The binder covers a mostly helical surface on an Arachidicoccus nucleotidyl transferase of the AbiEii/AbiGii toxin family, where hydrophobic side chains lie among glutamines and charged residues.

Target sequence: MTAQSPNVPFAVRTVSPMHCLLEKMLLLHELYRIPEIPSRYIPGTSRHLYDIVHLYDKLQGEGVKIDWNLLNKLRMHRSRWLGRATTVYRESCHRKLCFIPPFRLLGPLMDDYRRLRKEVIFDPSWEFPVLIGRIQQINASLNGIQWPYLENDRHLALLTKTA

Starting nanobody (VHH): QVQLQESGGGLVQAGGSLRLSCAASGTILSKYIAGWYRQAPGKEREFVATINSRGSIEYADSVKGRFTISRDNAKNTVYLQMNSLKPEDTAVYYCAVLSASVTAAGNPLFYWGQGTQVTVSS

In silico complex, binder last:
Amino acid sequence: MTAQSPNVPFAVRTVSPMHCLLEKMLLLHELYRIPEIPSRYIPGTSRHLYDIVHLYDKLQGEGVKIDWNLLNKLRMHRSRWLGRATTVYRESCHRKLCFIPPFRLLGPLMDDYRRLRKEVIFDPSWEFPVLIGRIQQINASLNGIQWPYLENDRHLALLTKTA
Amino acid sequence: QVQLQESGGGLVQAGGSLRLSCAASGTILSKYIAGWYRQAPGKEREFVATINSRGSIEYADSVKGRFTISRDNAKNTVYLQMNSLKPEDTAVYYCAVLSASVTAAGNPLFYWGQGTQVTVSS
Repeated sequence: MTAQSPNVPFAVRTVSPMHCLLEKMLLLHELYRIPEIPSRYIPGTSRHLYDIVHLYDKLQGEGVKIDWNLLNKLRMHRSRWLGRATTVYRESCHRKLCFIPPFRLLGPLMDDYRRLRKEVIFDPSWEFPVLIGRIQQINASLNGIQWPYLENDRHLALLTKTA
Repeated sequence: QVQLQESGGGLVQAGGSLRLSCAASGTILSKYIAGWYRQAPGKEREFVATINSRGSIEYADSVKGRFTISRDNAKNTVYLQMNSLKPEDTAVYYCAVLSASVTAAGNPLFYWGQGTQVTVSS
């Protein structure tokens, strides 16, 4: 919802493709860090994976580079607003962000994505294996390395330690 | 092209055992996160077990202590040893692998088998 006030000099908030991309990446980073996340949280979330790939491809096609300053502003805002522990947000910074689904969620996500493709996406769309591969590539590019493998949720927990 | 072939399913009485195999071709399985899912009629796919590229293992609570996942790198195969089977374990079991290596070419990195039926009679 956007609004303007003629007597207050502020910009009407418009969500740019970059802003949307980064928020979805942070959303999934946070979601996939919930310990033993129940499968009931998965319905409806595969769309975020689809949107990340779509938005990233659009921005790359336009020659637009990832806005790391915006990412930092968004993660700091989410840290204050959502009340999550500081360690979660240290892990959402440049080079540590992870929105690749852990292996144990891939089945439920595949089922959710099949429903999304059938009921919501009417244009040609990636098969789930291709979608996940693109997610891995995008995440690896953002971190400047090959993604160090989806080792399990414990891999992400190692990133919460200060050593 | 990566291909996965499950085998070892069948009919077994409650309390019995089965060993599922997932043979991979077209790649080196040790560089993958590999695992098993299952799907009973009318239900969503349920995570069963996974073994990552470093050998670390995770099980669903419902199978912990009864099922054992393992990998034989020489045979390029992942196994699921299922002991103390219950009627609730009846499902189609799927092998799945996720590549830990990403290429600039954007090749698909997640692969899924056709499934093998396991039926546990009471």

Numbering is sequential along each chain and follows no antibody scheme. Nothing here is measured in a lab: structures and effects alike are computed. Each mutant is built on and compared with the reference, the best design so far.

## Ala96Asn

Ala96, in the binder's CDR3, rests against target Phe103. Judged against the reference, the mutant's predicted hold is far looser, and the swap is dropped. No reliable pose emerges; a larger, polar amide probably fits badly against the aromatic ring.

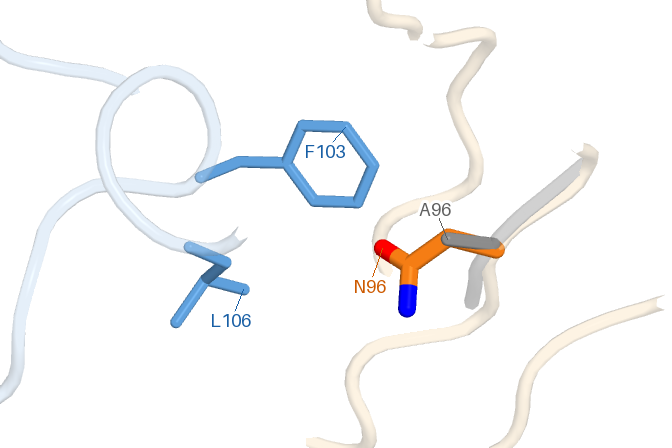
Ala96Asn laid onto the earlier pose, with the old side chain gray, the new one orange, and target Phe103 and Leu106 blue. These views use one predicted model apiece and draw its polar contacts as dashes; the text goes by what most predictions agree on, which may be fewer bonds.

## Ile33Phe/Asn107Ser

Ile33 in CDR1 touches target Phe103, Tyr149 and Leu150, while Asn107 in CDR3 has no steady partner. Predicted affinity goes down, and neither swap is kept. Phe33 retains target Phe103 but trades the others for Thr160, and Ser107 grazes target Gly133. Binder Ser99 and Val102 lose their contacts with target Gln136. The bulkier ring may unsettle CDR3, though neither swap is tested alone.

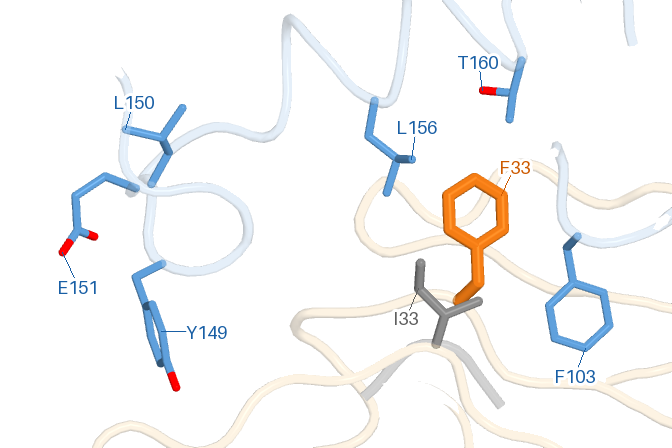
Ile33Phe with target Phe103, Tyr149, Leu150 and Thr160.

## Val102Leu/Phe110Gly

In CDR3, Val102 lies against target Gln136 and Gln137 and hydrogen-bonds through its backbone to Gln146; binder Phe110 meets target Leu106, Phe128 and Pro129. The prediction is severely impaired binding, so the reference stands. The mutant cannot be placed with confidence. Removing a ring from a hydrophobic patch is a plausible cause, but Leu102 may contribute.

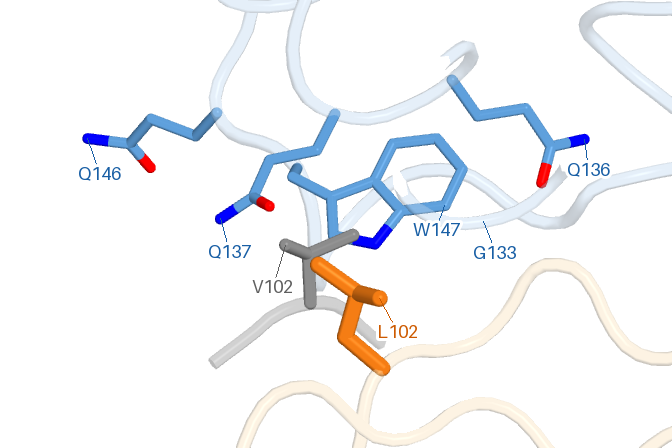
Val102Leu with target Gln136, Gln137 and Gln146.

## Ser56Leu/Ala100Met

Ser56 in CDR2 makes no lasting contact, and Ala100 in CDR3 touches target Tyr149. With both swaps present, modelled binding appears essentially unaffected, and neither is kept. Leu56 stays unengaged, while Met100 reaches target Trp147 and Glu151. Binder Ala104 gains a backbone hydrogen bond to target Gln137 as binder Ile33 leaves target Leu150, so gains and losses may cancel.

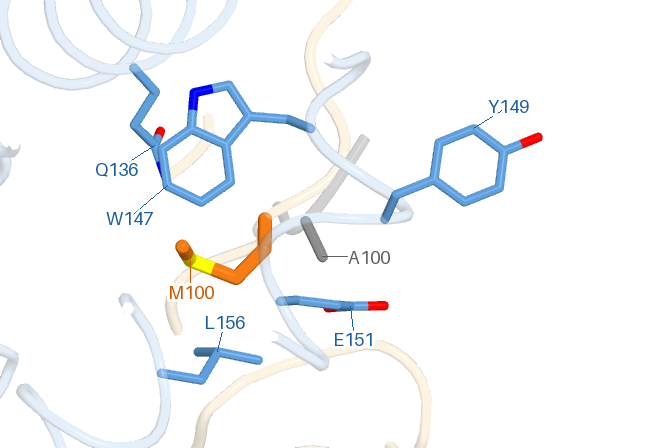
Ala100Met with target Trp147, Tyr149 and Glu151.

## Leu98Ile

Leu98 in CDR3 sits against target Gln136 and Leu150. The binder with Leu98Ile is predicted to outbind the reference, and replaces it. Ile98 meets target Phe103 and Leu106, a hydrophobic pair that probably suits its shape. Binder Ile33 and Tyr37 pick up target Glu151 and Pro108 respectively, although binder Thr103 loses its backbone hydrogen bond to target Gln137.

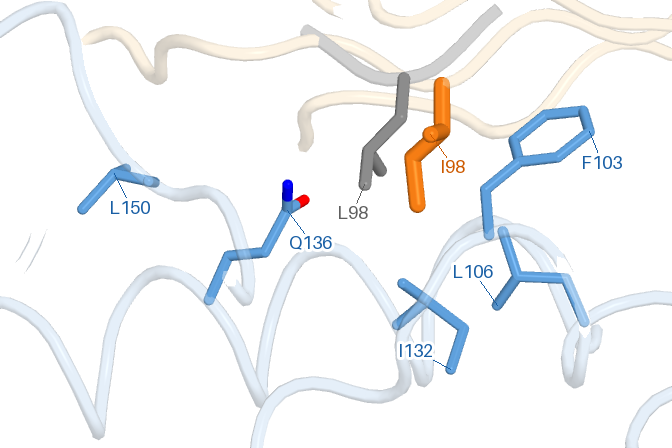
Leu98Ile with target Phe103, Leu106, Gln136 and Leu150.

## Thr103Ile

The binder's Thr103, in CDR3, only brushes target Trp147. The mutant's computed hold is neither clearly firmer nor looser, so threonine stays. Ile103 restores the backbone hydrogen bond to target Gln137, which suggests that this bond adds little by itself.

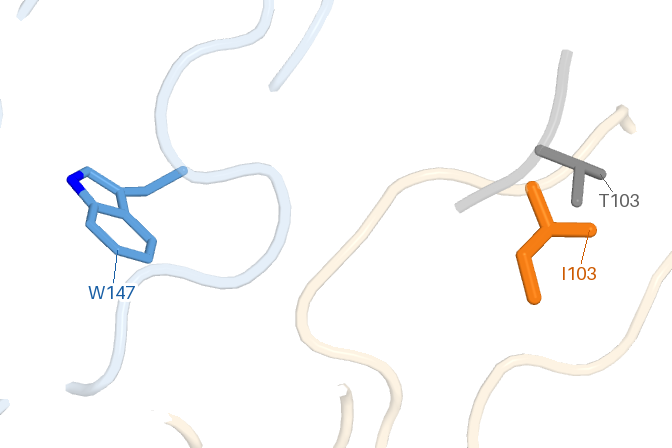
Thr103Ile with target Trp147.

## Phe110Pro

Phe110 in CDR3 covers target Leu106, Phe128 and Pro129. Predicted affinity falls steeply, and the swap is discarded. Pro110 touches only target Pro129 and Ile132; binder Tyr37 loses target Pro108, and binder Ser99 its bond to target Gln136. Proline likely cannot fill the ring's space and may also distort the loop.

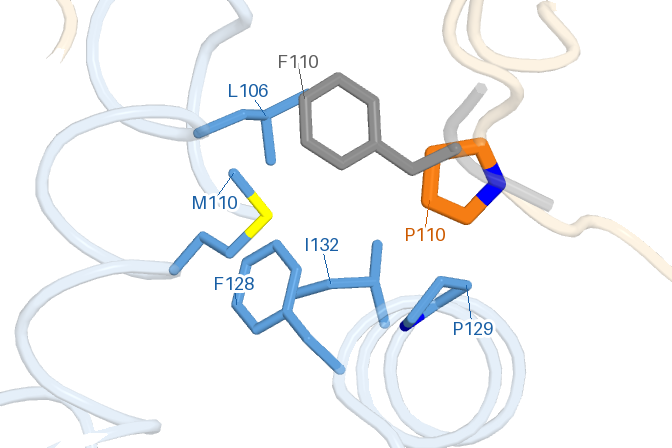
Phe110Pro with target Leu106, Phe128, Pro129 and Ile132.

## Ser99Thr

Ser99 in CDR3 hydrogen-bonds through its backbone to target Gln136. Modelling gives greatly impaired binding, so serine stays. There is no dependable pose to explain the loss. Threonine branches right beside the backbone, which might disfavor the loop shape needed here.

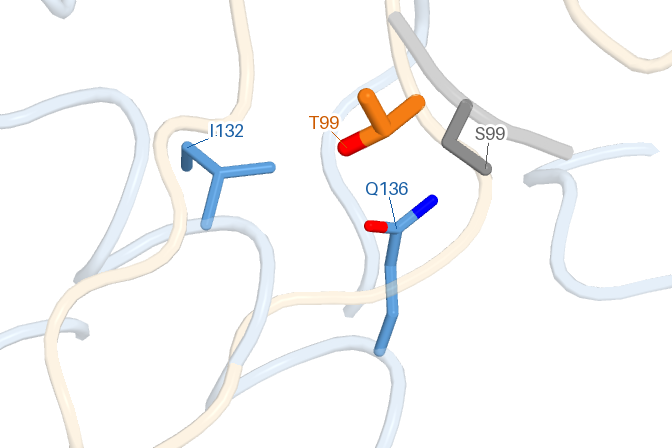
Ser99Thr laid onto the earlier pose, with target Ile132 and Gln136.

## Gly35Ala

Gly35 in CDR1 makes glancing contact with target Phe103. In the presence of Gly35Ala, predicted binding appears sharply diminished, and the reference is unchanged. The mutant finds no convincing placement, perhaps because even a methyl group crowds the space that the target's ring occupies.

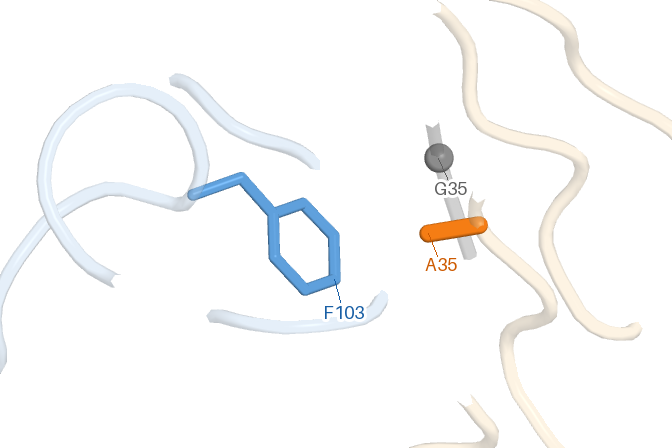
Gly35Ala with target Phe103.

## Gly35Trp

The same glycine at the edge of target Phe103 becomes tryptophan. This binder is predicted to underperform the reference by a wide margin and is set aside. The pose shifts: Trp35 lands on target Leu106, Met110, Phe128 and Pro129, while target Phe103 meets binder Asn52 and Ser56. Framework Tyr37 loses its packing against that ring and its hydrogen bonds to the target backbone at Phe103 and Arg104. The added bulk seems to force a poorer fit.

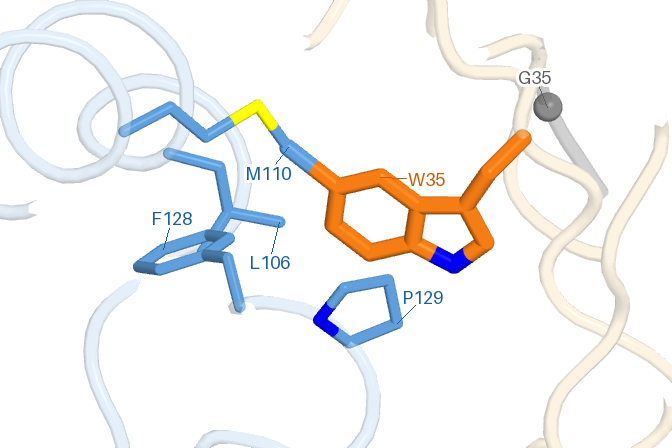
Gly35Trp, with the old binder laid onto the new pose, beside target Leu106, Met110, Phe128 and Pro129.

## Asn52Asp

Asn52 in CDR2 touches and hydrogen-bonds to target Glu151. Against the reference, the predicted hold is about as firm, and the swap is not adopted. Asp52 bonds to the backbone of target Asn152, and binder Phe110 gains target Ile132. Repulsion between the new carboxylate and target Glu151 may offset these gains.

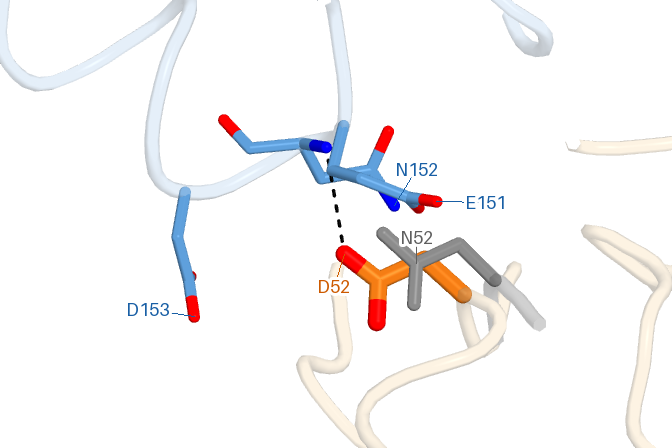
Asn52Asp with target Glu151, Asn152 and Asp153.

## Ser53Thr/Ala100Val

Ser53 in CDR2 hydrogen-bonds to target Glu151, and Ala100 in CDR3 now skims target Pro148 through Glu151. Computed affinity goes up, making this mutant the reference. Thr53 keeps the bond, and Val100 still touches only lightly. Binder Thr103 regains its backbone bond to target Gln137, while binder Tyr37 gains packing on target Leu106 and lets go of Arg104. The branched side chains may steady their loops, but neither can be credited separately.

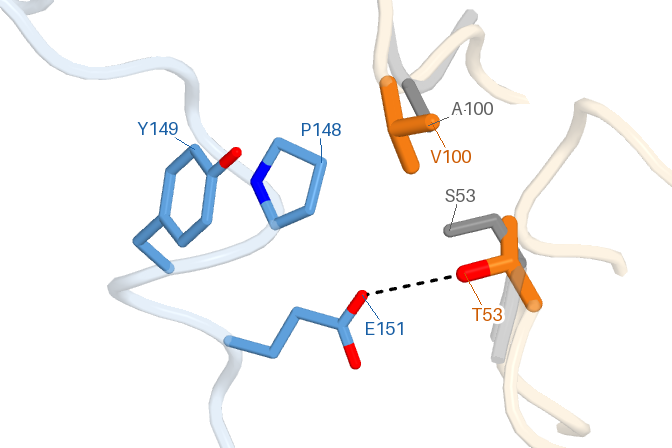
Ser53Thr/Ala100Val with target Pro148, Tyr149 and Glu151.

## Ala96Lys/Val102Gln

In CDR3, Ala96 contacts target Phe103, and Val102 contacts target Gln136 and Gln137. The prediction is heavily impaired binding, and both swaps are dropped. No trustworthy pose results. A long, charged lysine probably suits the target's ring no better than asparagine does, though Gln102 may share the blame.

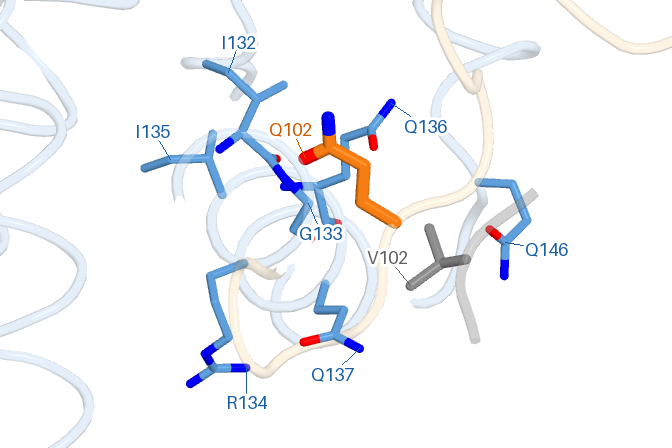
Val102Gln laid onto the earlier pose, with target Gln136, Gln137 and Gln146.

## Ser99Asn

Ser99 in CDR3 still offers its backbone to target Gln136. With asparagine there, modelled binding appears little changed, and the reference stands. The backbone bond survives, which may explain the tolerance. Target Glu151 loses binder Asn52 but gains binder Val100.

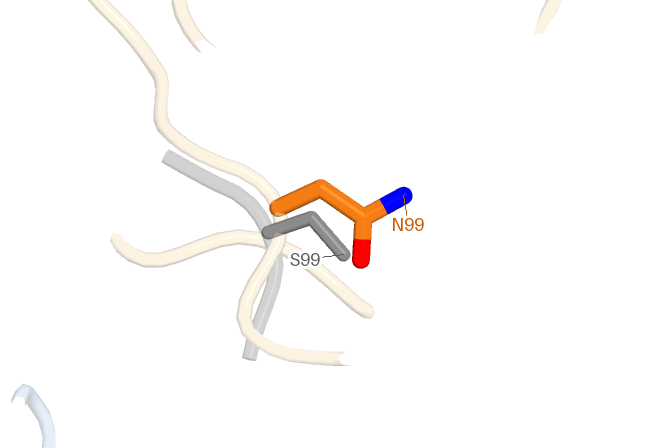
Ser99Asn, with no target residue close enough to be drawn.

## Leu109Ser

Leu109 in CDR3 leans on target Gly133 and Gln136. The binder with Leu109Ser is expected to outbind the reference and takes its place. Ser109 hydrogen-bonds to target Gln136 and the backbone of Gly133, and its own backbone pairs with that of target Pro129. A small hydroxyl side chain probably lets the loop approach the helix's polar groups. This apparently outweighs the loss of Tyr37's bond to target Leu106 and of packing by binder Asn52 and Ile98 on target Glu151 and Gln136, respectively.

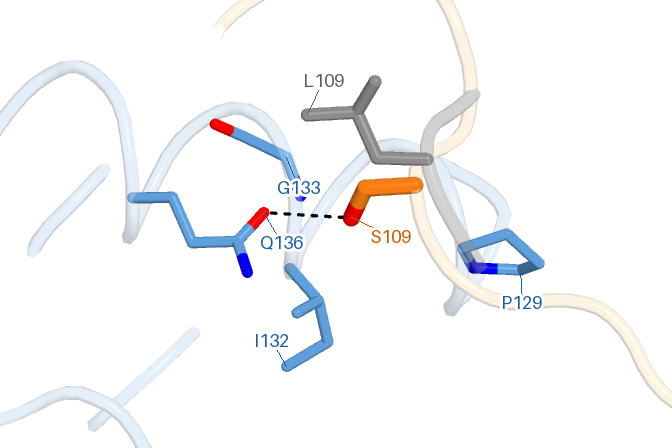
Leu109Ser with target Pro129, Gly133 and Gln136.

## Gly35Ser/Ser109Phe

Gly35 in CDR1 grazes target Phe103, and Ser109 in CDR3 bonds to target Pro129, Gly133 and Gln136. The mutant's predicted hold is much looser than the reference's, so neither swap is kept. In a shifted pose, Ser35 has no stable partner, Phe109 merely brushes target Pro129, and binder Tyr37 no longer packs against target Phe103 or Pro108. Crowding at position 35 and lost hydrogen bonds at 109 could both contribute.

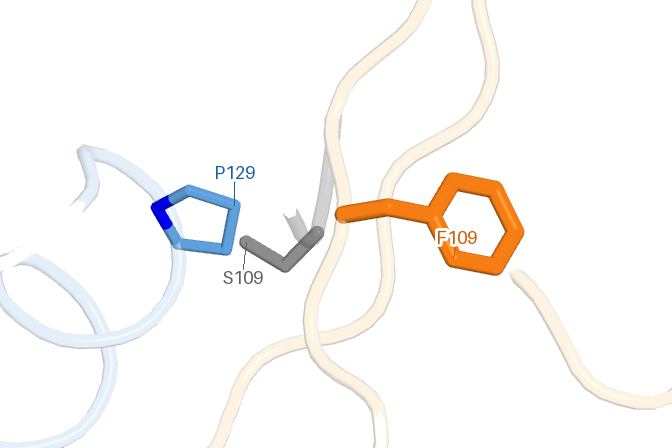
Ser109Phe, with the old binder laid onto the new pose, beside target Pro129.

## Ser99Tyr

Ser99 in CDR3, bonded through its backbone to target Gln136, becomes tyrosine. Modelling gives practically unaltered binding, and serine stays. Tyr99 keeps the bond. Since asparagine and tyrosine are both tolerated, threonine's trouble is more likely branching than size, although it is tested on an earlier reference.

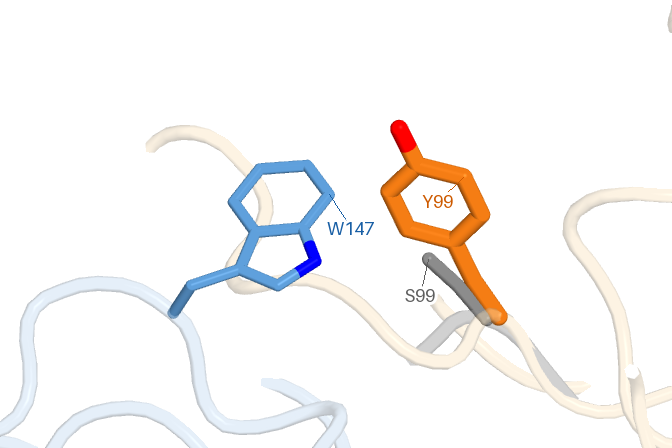
Ser99Tyr with target Trp147.

## What the target wants

The best design carries Ser53Thr/Leu98Ile/Ala100Val/Leu109Ser. It is predicted to bind far better than the starting nanobody, with a confidently modelled interface.

Final sequence: QVQLQESGGGLVQAGGSLRLSCAASGTILSKYIAGWYRQAPGKEREFVATINTRGSIEYADSVKGRFTISRDNAKNTVYLQMNSLKPEDTAVYYCAVISVSVTAAGNPSFYWGQGTQVTVSS

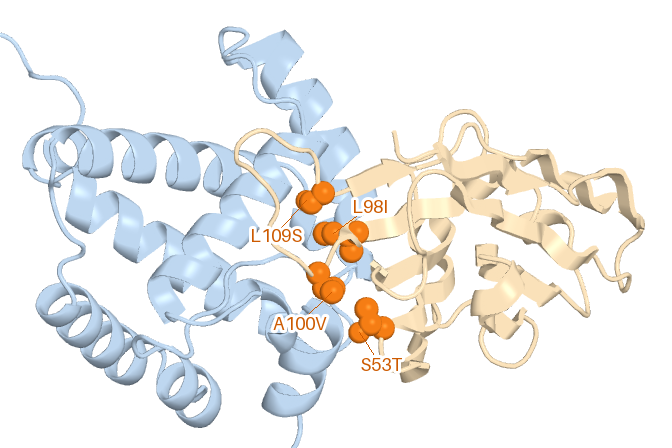
The whole final complex, with the target pale blue, the binder pale orange and the side chains that differ from the start as orange spheres.

The predictions favor a close, nonpolar fit around target Phe103 and Leu106. On the binder, that means glycine at 35 and alanine at 96 to leave room, and isoleucine at 98 to reach the leucine. Binder Ile33, Tyr37, Phe47 and Thr50 surround the ring, with Tyr37 also bonding to the target backbone. Aromatic Phe110 and Trp112 extend the cover across target Met110, Phe128 and Pro129.

Along the target helix from Pro129 to Gln137, the predictions favor hydrogen bonding, from a small polar serine at binder position 109 and from the backbone at 99. Binder Thr53 and Val100 are supported only as a pair. Binder Glu44, Arg45, Glu58 and Lys64 form modelled salt bridges with target Arg115, Asp111, Arg104 and Glu36, respectively, but no mutant tests their worth.

The predictions argue against adding a side chain at binder position 35, a larger polar residue at 96, threonine at 99 and loss of the ring at 110. The swaps tried at 52, 56 and 103 make little predicted difference, while Val102 remains an open question because it changes only alongside other suspect swaps.